Interface substitutions in a nanobody against a bacterial phosphoesterase

A phenylalanine on a target loop, surrounded in the starting model by nonpolar side chains of the nanobody, was the most distinctive residue of the site. The target was a bacterial phosphoesterase, or possibly one domain of it. All structures and changes in binding reported here were computed, and none was measured.

Target sequence: MRLGLISDIHCNLGALEIALDQMSGRVDEILCAGDAIFQFRFSNEVVAKLREVGARMVLGNHEDIVLSRHGERVRAHPQTDPELLRWLAQQPRRIDTVIEGKRLTMFHATPEEPRCDYVYAGSARMQEFGELGADYVIYGHTHQELVQRVNGTLVVNPGSTGQPRNPGNGFRVSYAILDTQSGEVSVERFDDPTRPRQAVGGSR

Starting nanobody: QLQLVESGGGLVQAGGSLRLSCTASGSTDFMGWFRQGPGKEREFVAVIDVISGWTYYVDSVKGRFTISRDNAKNTLYLQMNSLKSEDTAVYYCAADSESDLVRLYWGKGTRVTVSS

The two are predicted to dock like this:
Amino acid sequence: MRLGLISDIHCNLGALEIALDQMSGRVDEILCAGDAIFQFRFSNEVVAKLREVGARMVLGNHEDIVLSRHGERVRAHPQTDPELLRWLAQQPRRIDTVIEGKRLTMFHATPEEPRCDYVYAGSARMQEFGELGADYVIYGHTHQELVQRVNGTLVVNPGSTGQPRNPGNGFRVSYAILDTQSGEVSVERFDDPTRPRQAVGGSR
Amino acid sequence: QLQLVESGGGLVQAGGSLRLSCTASGSTDFMGWFRQGPGKEREFVAVIDVISGWTYYVDSVKGRFTISRDNAKNTLYLQMNSLKSEDTAVYYCAADSESDLVRLYWGKGTRVTVSS
């Protein structure tokens, strides 16, 4: 089975639509590792698109803020669609599933508390990912692509599909395709269609 | 506790400009502006990703407002040009804390009044 992996969209519908178009006919399911929205803004358009394409998602820390007591103003905004907000609120913080005999675990940042640490290739907490008993671990949060084997587990971060932070790829948005049978991962990158090329004071 | 202090509000003629400032007491990953007009709910205006410099604006302010940050001063700015009477609001700075990414912090606000 080919899985389209996206994460950290942060309200960027334009980038999401390009990623979905490029994945069309190349993937069987879409998985989103969280942060579809901002803590400052509920994106009806991104949430509606994820629901429309049948994406399976986990909540990230930006969703957690919006759904918490700190997010009341974002939830109460007149433009926030209450049906889409309800759909988002029903999404889990972790998915554990079996796909063709392969165990897959997905979460946004970390499997255990504290749940918001940035976990990079050299981070001490990466060992926790290899101890889950999964064949595949999918996560996000860092906005940096990663494909790394940890104690027999293939750990995949698709990077940010909407808000890139990796200077090594020129601040390009990304997604990944995982073939669950072979364990092959391709990371695809493209220019963010919403990002102005000209620097504007403090922008970047 | 992260502290946010806004300044730069005032009375300005339509078509004029103002620059708002917000100083944060600690490290943040995202900083942004909200505003609340008379009789309205507080609404999003703009955000900057402190790490990448990526910015996003609500459609009604695109091309007129510029969000920026001085990393050395830990200070967020909102340059507001071509002001309209509909921009009259209390403007609030908002941020996360790098040490607590599940909590949103708010300033006390600074008032902007645009006279037509």

Residues were numbered sequentially along each chain, without an antibody numbering scheme. Every substitution was in the binder, and each mutant was built from and compared with the incumbent, the best design at that point.

Initially, binder F34, F44, V47, A94 and L104 enclosed that phenylalanine, target F40. Binder F30 lay against target H10, F38, H62 and Q163, while binder D49 formed a salt bridge with target R165.

Predicted affinity after R to N at position 103 stood level with that of the incumbent. The arginine had rested on target H70, near the like charge of target R69. Asparagine removed that charge and hydrogen-bonded to H70, and binder L104 gained contact with target I65 and H70. These apparently favorable changes brought no net benefit, and arginine was retained.

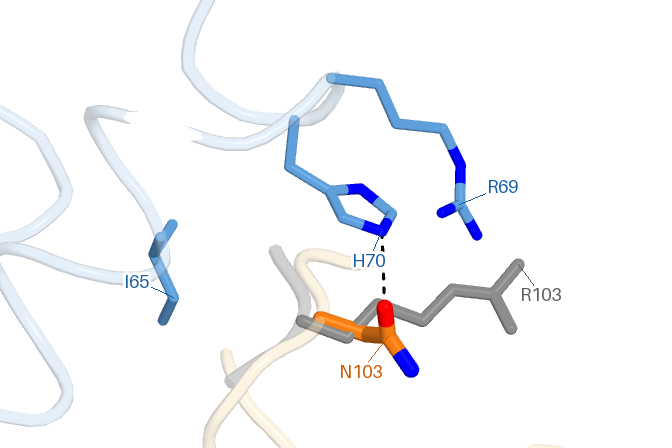
R to N at position 103 beside target I65, R69 and H70, with the old side chain in gray, the new one in orange and target residues in blue. Dashes in these pictures mark polar contacts in a single prediction; the text follows the consensus of the predictions, so the two can differ.

A mutant combining F to E at position 30, S to T at position 52 and L to P at position 101 was predicted to be a worse binder. It could not be placed reliably on the target, so its contacts were unknown. Glutamate put a charge where a ring had met target F38 and H62, and proline constrained a backbone that had hydrogen-bonded to target N61. Either could have been costly, as could the branched threonine near target R165.

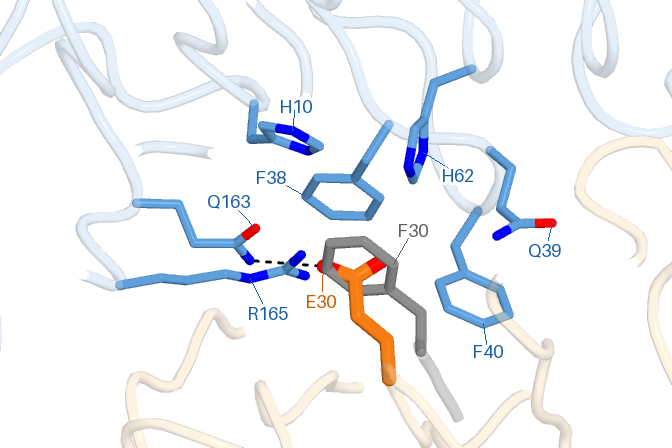
F to E at position 30, with target H10, F38, H62 and Q163.

The computed reading of L to M at position 101 was probably no real difference in affinity. Methionine lay against target C116 and Y118 as leucine had, although the backbone hydrogen bond to target N61 disappeared. The patch seemed to accept either aliphatic side chain, and leucine stayed.

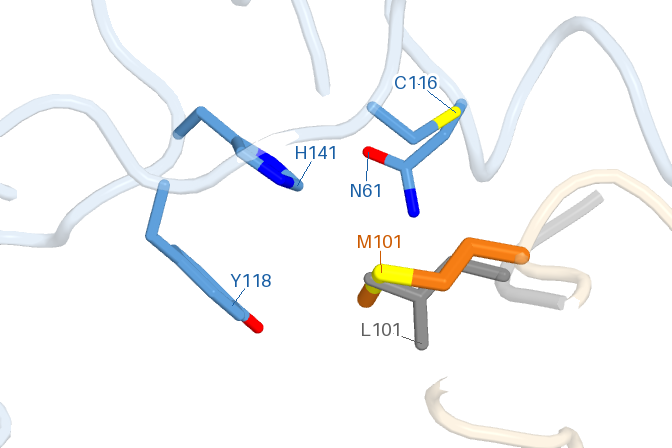
L to M at position 101, with target N61, C116, Y118 and H141.

For S to G at position 52, the model expected binding to fall. Serine had sat against target R165 and F171, whereas the glycine mutant had no dependable pose. Removing the side chain may have cost that packing or made the binder loop too flexible.

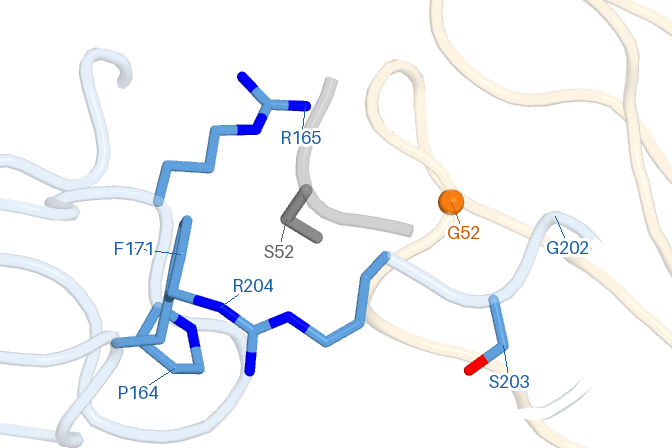
S to G at position 52, overlaid on the earlier design's pose, with target P164, R165 and F171.

Modelled affinity after W to H at position 54 matched that of the incumbent. Tryptophan had covered target F38, Q163 and R195. The smaller histidine kept only the packing on Q163 but hydrogen-bonded to target Q163 and D192, and binder D96 gained a hydrogen bond to target Q39. Polar contacts may have offset the lost surface, and tryptophan was kept.

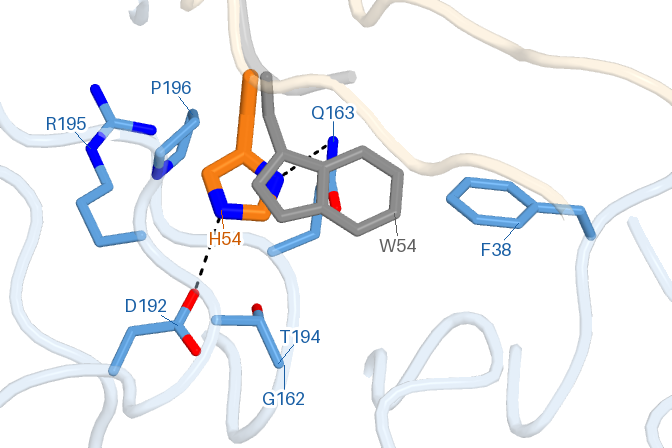
W to H at position 54, with target F38, Q163, D192 and R195.

S to Y at position 52 gave what was probably a worse binder in the prediction. No reliable pose showed what replaced the serine's contacts with target R165 and F171. Taken with the glycine result, this suggested that the position suited a small side chain better than a bulky one or none.

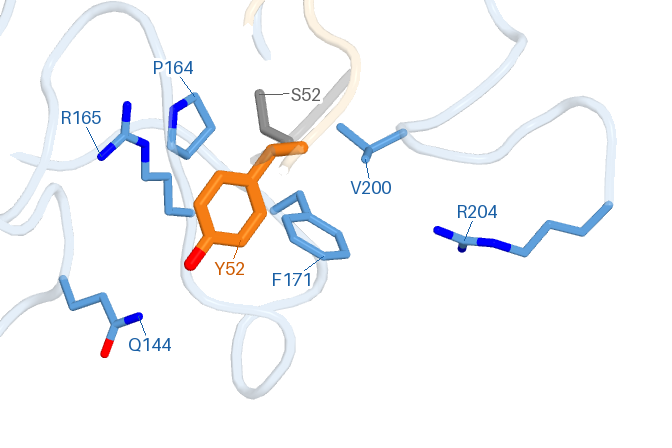
S to Y at position 52, with target P164, R165, F171 and R204.

The prediction for L to I at position 104 was a probable gain in affinity. Leucine had touched target Q39 and F40, while isoleucine spanned target F40 and the helical I65. Elsewhere, binder D49 gained a hydrogen bond to target Q163, and binder F30 lost contact with target H10. Branching nearer the backbone may have fitted this nonpolar surface better. The mutant became the incumbent.

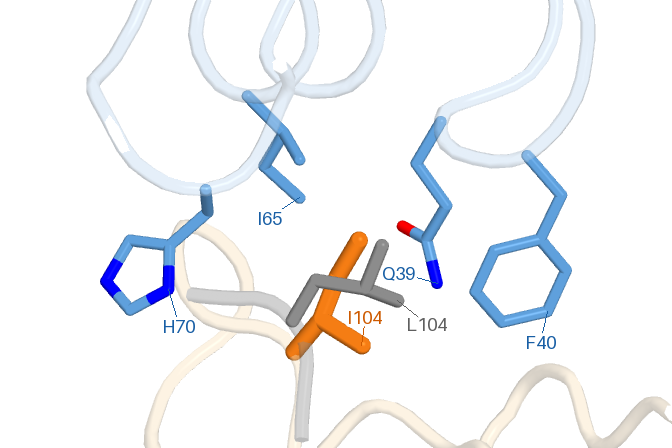
L to I at position 104, with target Q39, F40, I65 and H70.

With G to N at position 32, binding was expected to fall sharply. Glycine had only grazed target F40, and the mutant could not be positioned with confidence. The absence of a side chain here probably left room for the target's ring, which asparagine would have crowded.

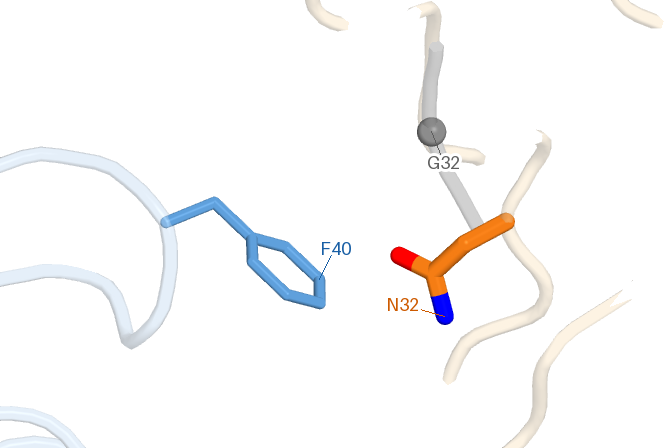
G to N at position 32, with target F40.

Predicted affinity after R to N at position 103, now alongside binder I104, stood below that of the incumbent. Asparagine again removed the charge near target R69 and hydrogen-bonded to target H70, which binder I104 also reached. However, binder D49 lost its hydrogen bond to target Q163. That loss may explain why a previously neutral substitution was unfavorable in this background.

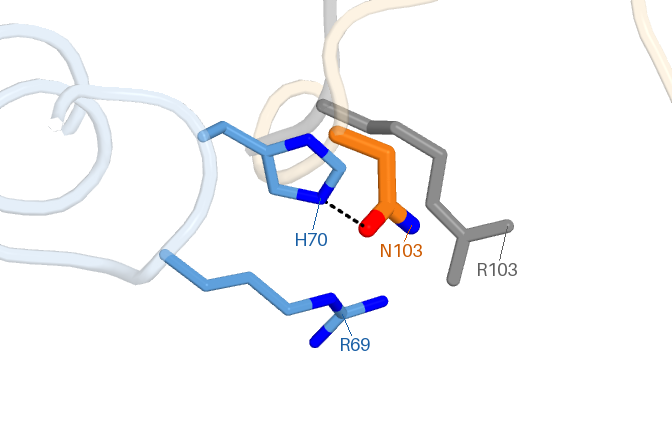
R to N at position 103, with target R69 and H70.

F to W at position 30 was modelled as a probably weaker binder. Phenylalanine had fitted against target F38, H62 and Q163, but tryptophan met target F40 instead, and the pose shifted. Binder V47 and A94 lost their hold on F40, and binder D49 lost its hydrogen bond to Q163. The double ring was apparently too large for the original pocket.

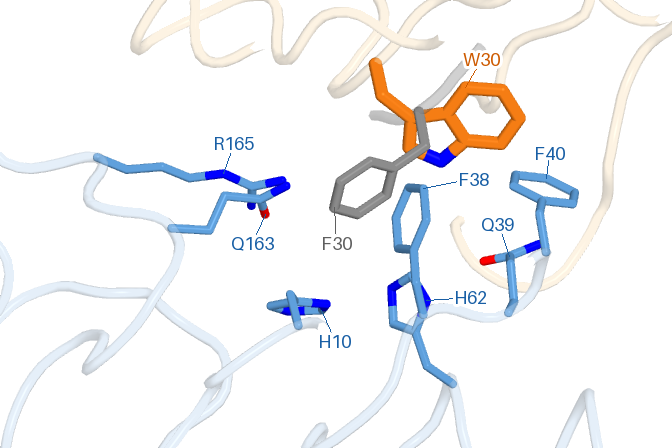
F to W at position 30, with target F38, F40, H62 and Q163.

Together, D to Q at position 29, F to Y at position 30 and R to A at position 103 read as a gain in predicted affinity. Tyrosine preserved the ring's packing on target F38, H62 and Q163 and added hydrogen bonds to target Q163 and R165. Glutamine kept the hydrogen bond to target Y118 and touched R165, while alanine still met target H70 without placing a charge near target R69. The backbone of binder T55 gained a hydrogen bond to target R195, and binder D49 parted from Q163. The tyrosine hydroxyl was a plausible contributor, but its effect was not isolated. All three substitutions were carried forward.

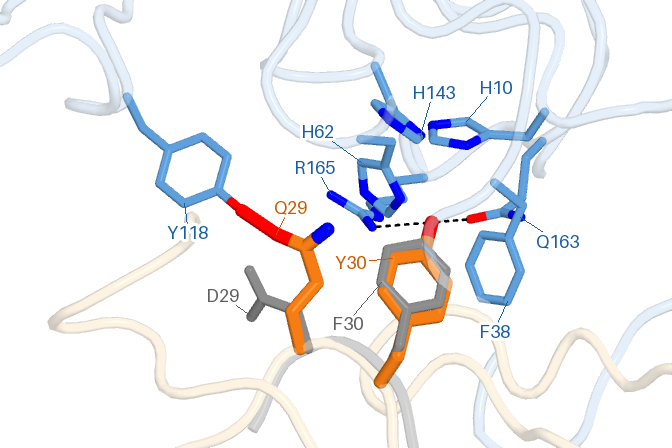
F to Y at position 30 and D to Q at position 29, with target F38, H62, Y118, Q163 and R165.

For A to W at position 103, the model expected a large drop in binding. Alanine had fitted against target H70, and the tryptophan mutant yielded no trustworthy pose. Since the long, flexible arginine had been accommodated here, rigid bulk was the likelier problem than length.

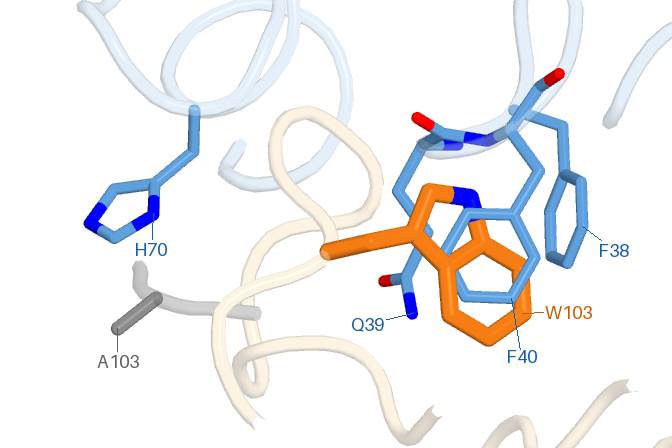
A to W at position 103, overlaid on the earlier design's pose, with target F38, Q39, F40 and H70.

Computed affinity after Q to M at position 29, A to M at position 95 and L to F at position 101 stood far below that of the incumbent. Binder M29 lay against target Y118 and R165 but lacked the hydrogen bond to Y118. Binder F101 kept target C116 and lost Y118. Position 95 made no steady target contact in either form, so any effect there was presumably indirect. A weaker grip on Y118 was one possible cause, though the substitutions could not be separated.

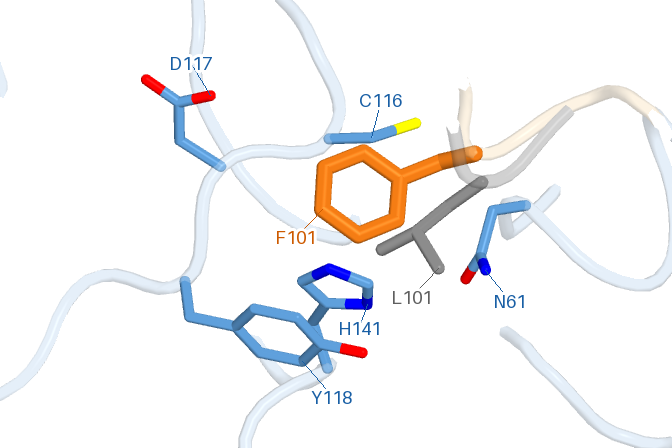
L to F at position 101, with target N61, C116 and Y118.

Q to D at position 29, a return to the starting residue, was predicted to give a better binder. Aspartate kept the hydrogen bond to target Y118 and packed against that residue, whereas glutamine had leaned on target R165. Binder S52 moved its contact from target F171 to R165. A negative charge near that arginine was probably favorable. The mutant became the incumbent, which implied that the earlier combined gain had come from binder Y30, A103 or both.

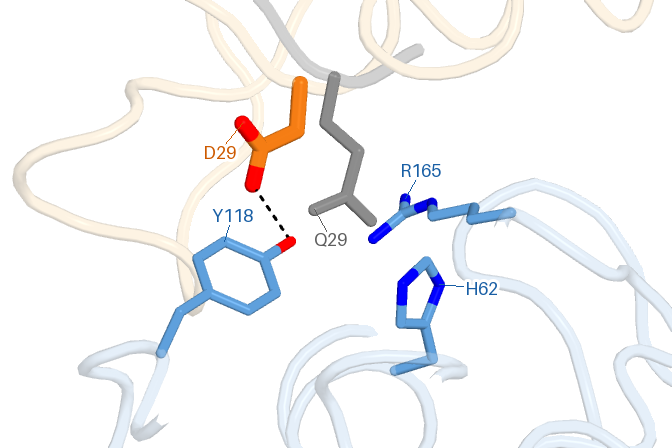
Q to D at position 29, with target H62, Y118 and R165.

The computed reading of D to N at position 96 was a probable gain in affinity. Aspartate had scarcely reached target Q39, while asparagine formed a hydrogen bond with it. The amide is similar in size but uncharged and able to donate hydrogen bonds, which may have suited the glutamine better. Although binder L101 lost its backbone hydrogen bond to target N61, this mutant became the incumbent.

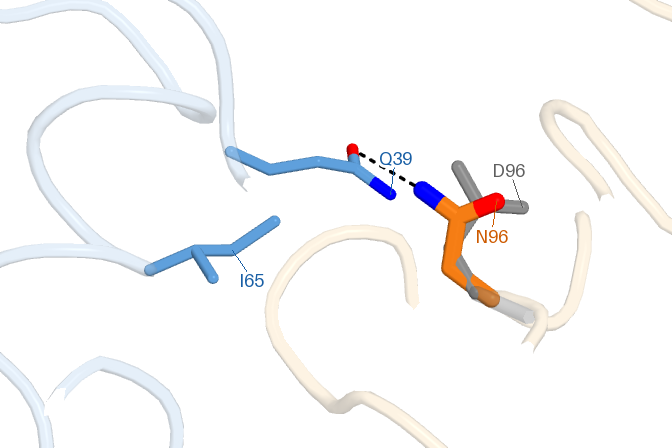
D to N at position 96, with target Q39 and I65.

For D to Y at position 29, binding was expected to fall steeply. In the current incumbent, aspartate made both a hydrogen bond to target Y118 and a salt bridge with target R165. Tyrosine replaced these with packing against Y118 alone. Binder Y30 and I104 also lost target Q39, and binder F34 lost target R73, though binder W54 gained target F38. Aromatic contact appeared to be a poor replacement for the polar interactions.

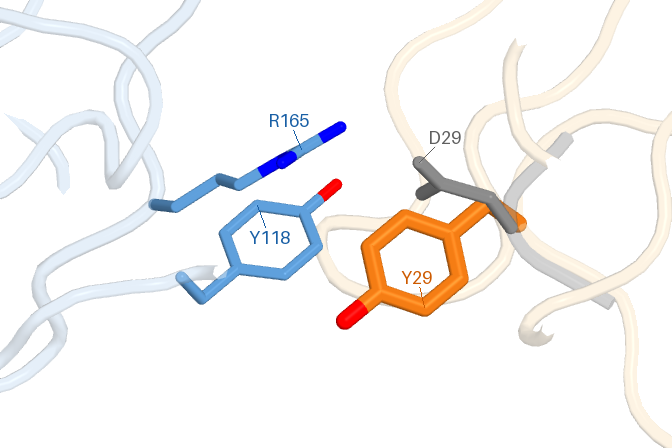
D to Y at position 29, with target Y118 and R165.

Predicted affinity after W to T at position 54 was lower than that of the incumbent. Threonine hydrogen-bonded to target R195 but gave up the tryptophan's packing on target Q163 and R195. Histidine had earlier kept contact with Q163 at no predicted cost, so the position seemed to favor a ring able to reach that residue.

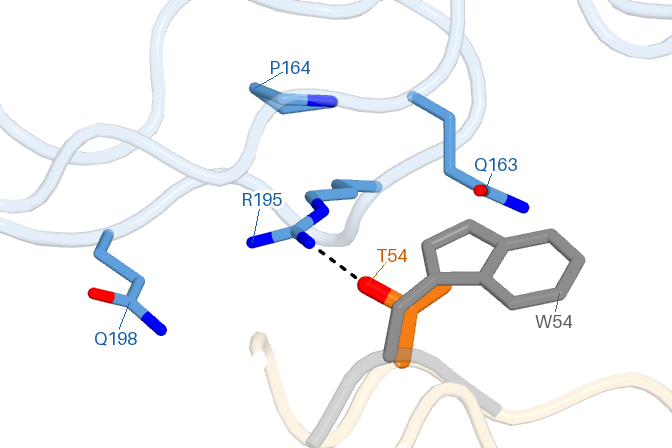
W to T at position 54, with target Q163, P164 and R195.

A mutant carrying W to K at position 54, N to D at position 96 and L to G at position 101 was predicted to be a far worse binder. Lysine still touched target Q163 and exchanged packing on target R195 for a salt bridge with target D192 and a hydrogen bond to target T194. Aspartate lost the hydrogen bond to target Q39, and glycine gave up close packing on target C116 and Y118. The pose shifted, with binder Y56 moving from target R41 to F38, among other changes. The substitution at position 96 undid an earlier gain, but the shares of the other two were unresolved.

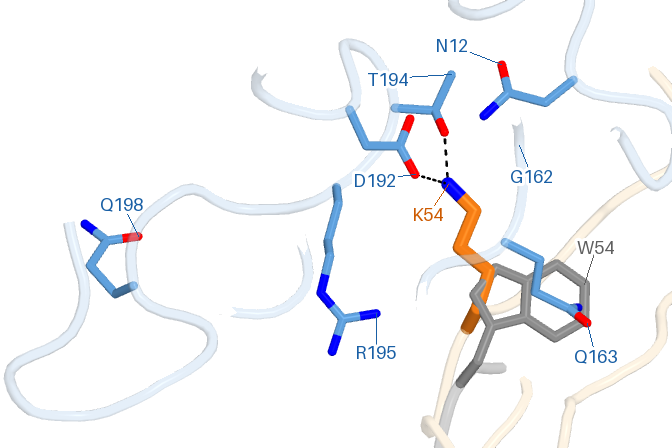
W to K at position 54, with target Q163, D192, T194 and R195.

The best design overall carried F to Y at position 30, D to N at position 96, R to A at position 103 and L to I at position 104. Its predicted binding was far better than that of the starting nanobody, and its interface was modelled with confidence.

Final nanobody: QLQLVESGGGLVQAGGSLRLSCTASGSTDYMGWFRQGPGKEREFVAVIDVISGWTYYVDSVKGRFTISRDNAKNTLYLQMNSLKSEDTAVYYCAANSESDLVAIYWGKGTRVTVSS

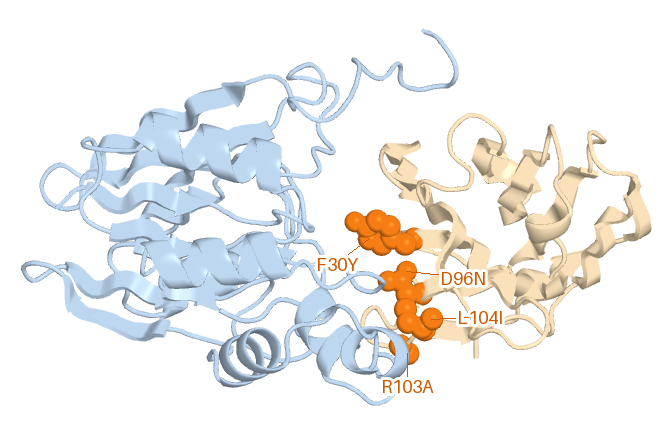
The whole final complex, with the target in pale blue, the binder in pale orange and side chains that differ from the start as orange spheres.

Overall, the predictions favored a nonpolar enclosure for target F40, built from binder F34, F44, V47, A94 and I104, with glycine at position 32 apparently leaving room. Beside it, the best design used tyrosine at position 30 to pack against target F38 and H62 and hydrogen-bond to target Q163 and R165. Aspartate was preferred at position 29, where it engaged target Y118 and joined binder D49 in pairing with R165, and asparagine was preferred at position 96, facing target Q39. The remaining preferences in the binder were serine at 52, tryptophan or histidine at 54, and leucine or methionine at 101. Alanine at 103 was supported only in combination with other substitutions. The predictions argued against tryptophan at 30 or 103, tyrosine at 29 or 52, asparagine at 32, glycine at 52 and threonine at 54, and a new hydrogen bond or salt bridge did not by itself ensure better predicted binding.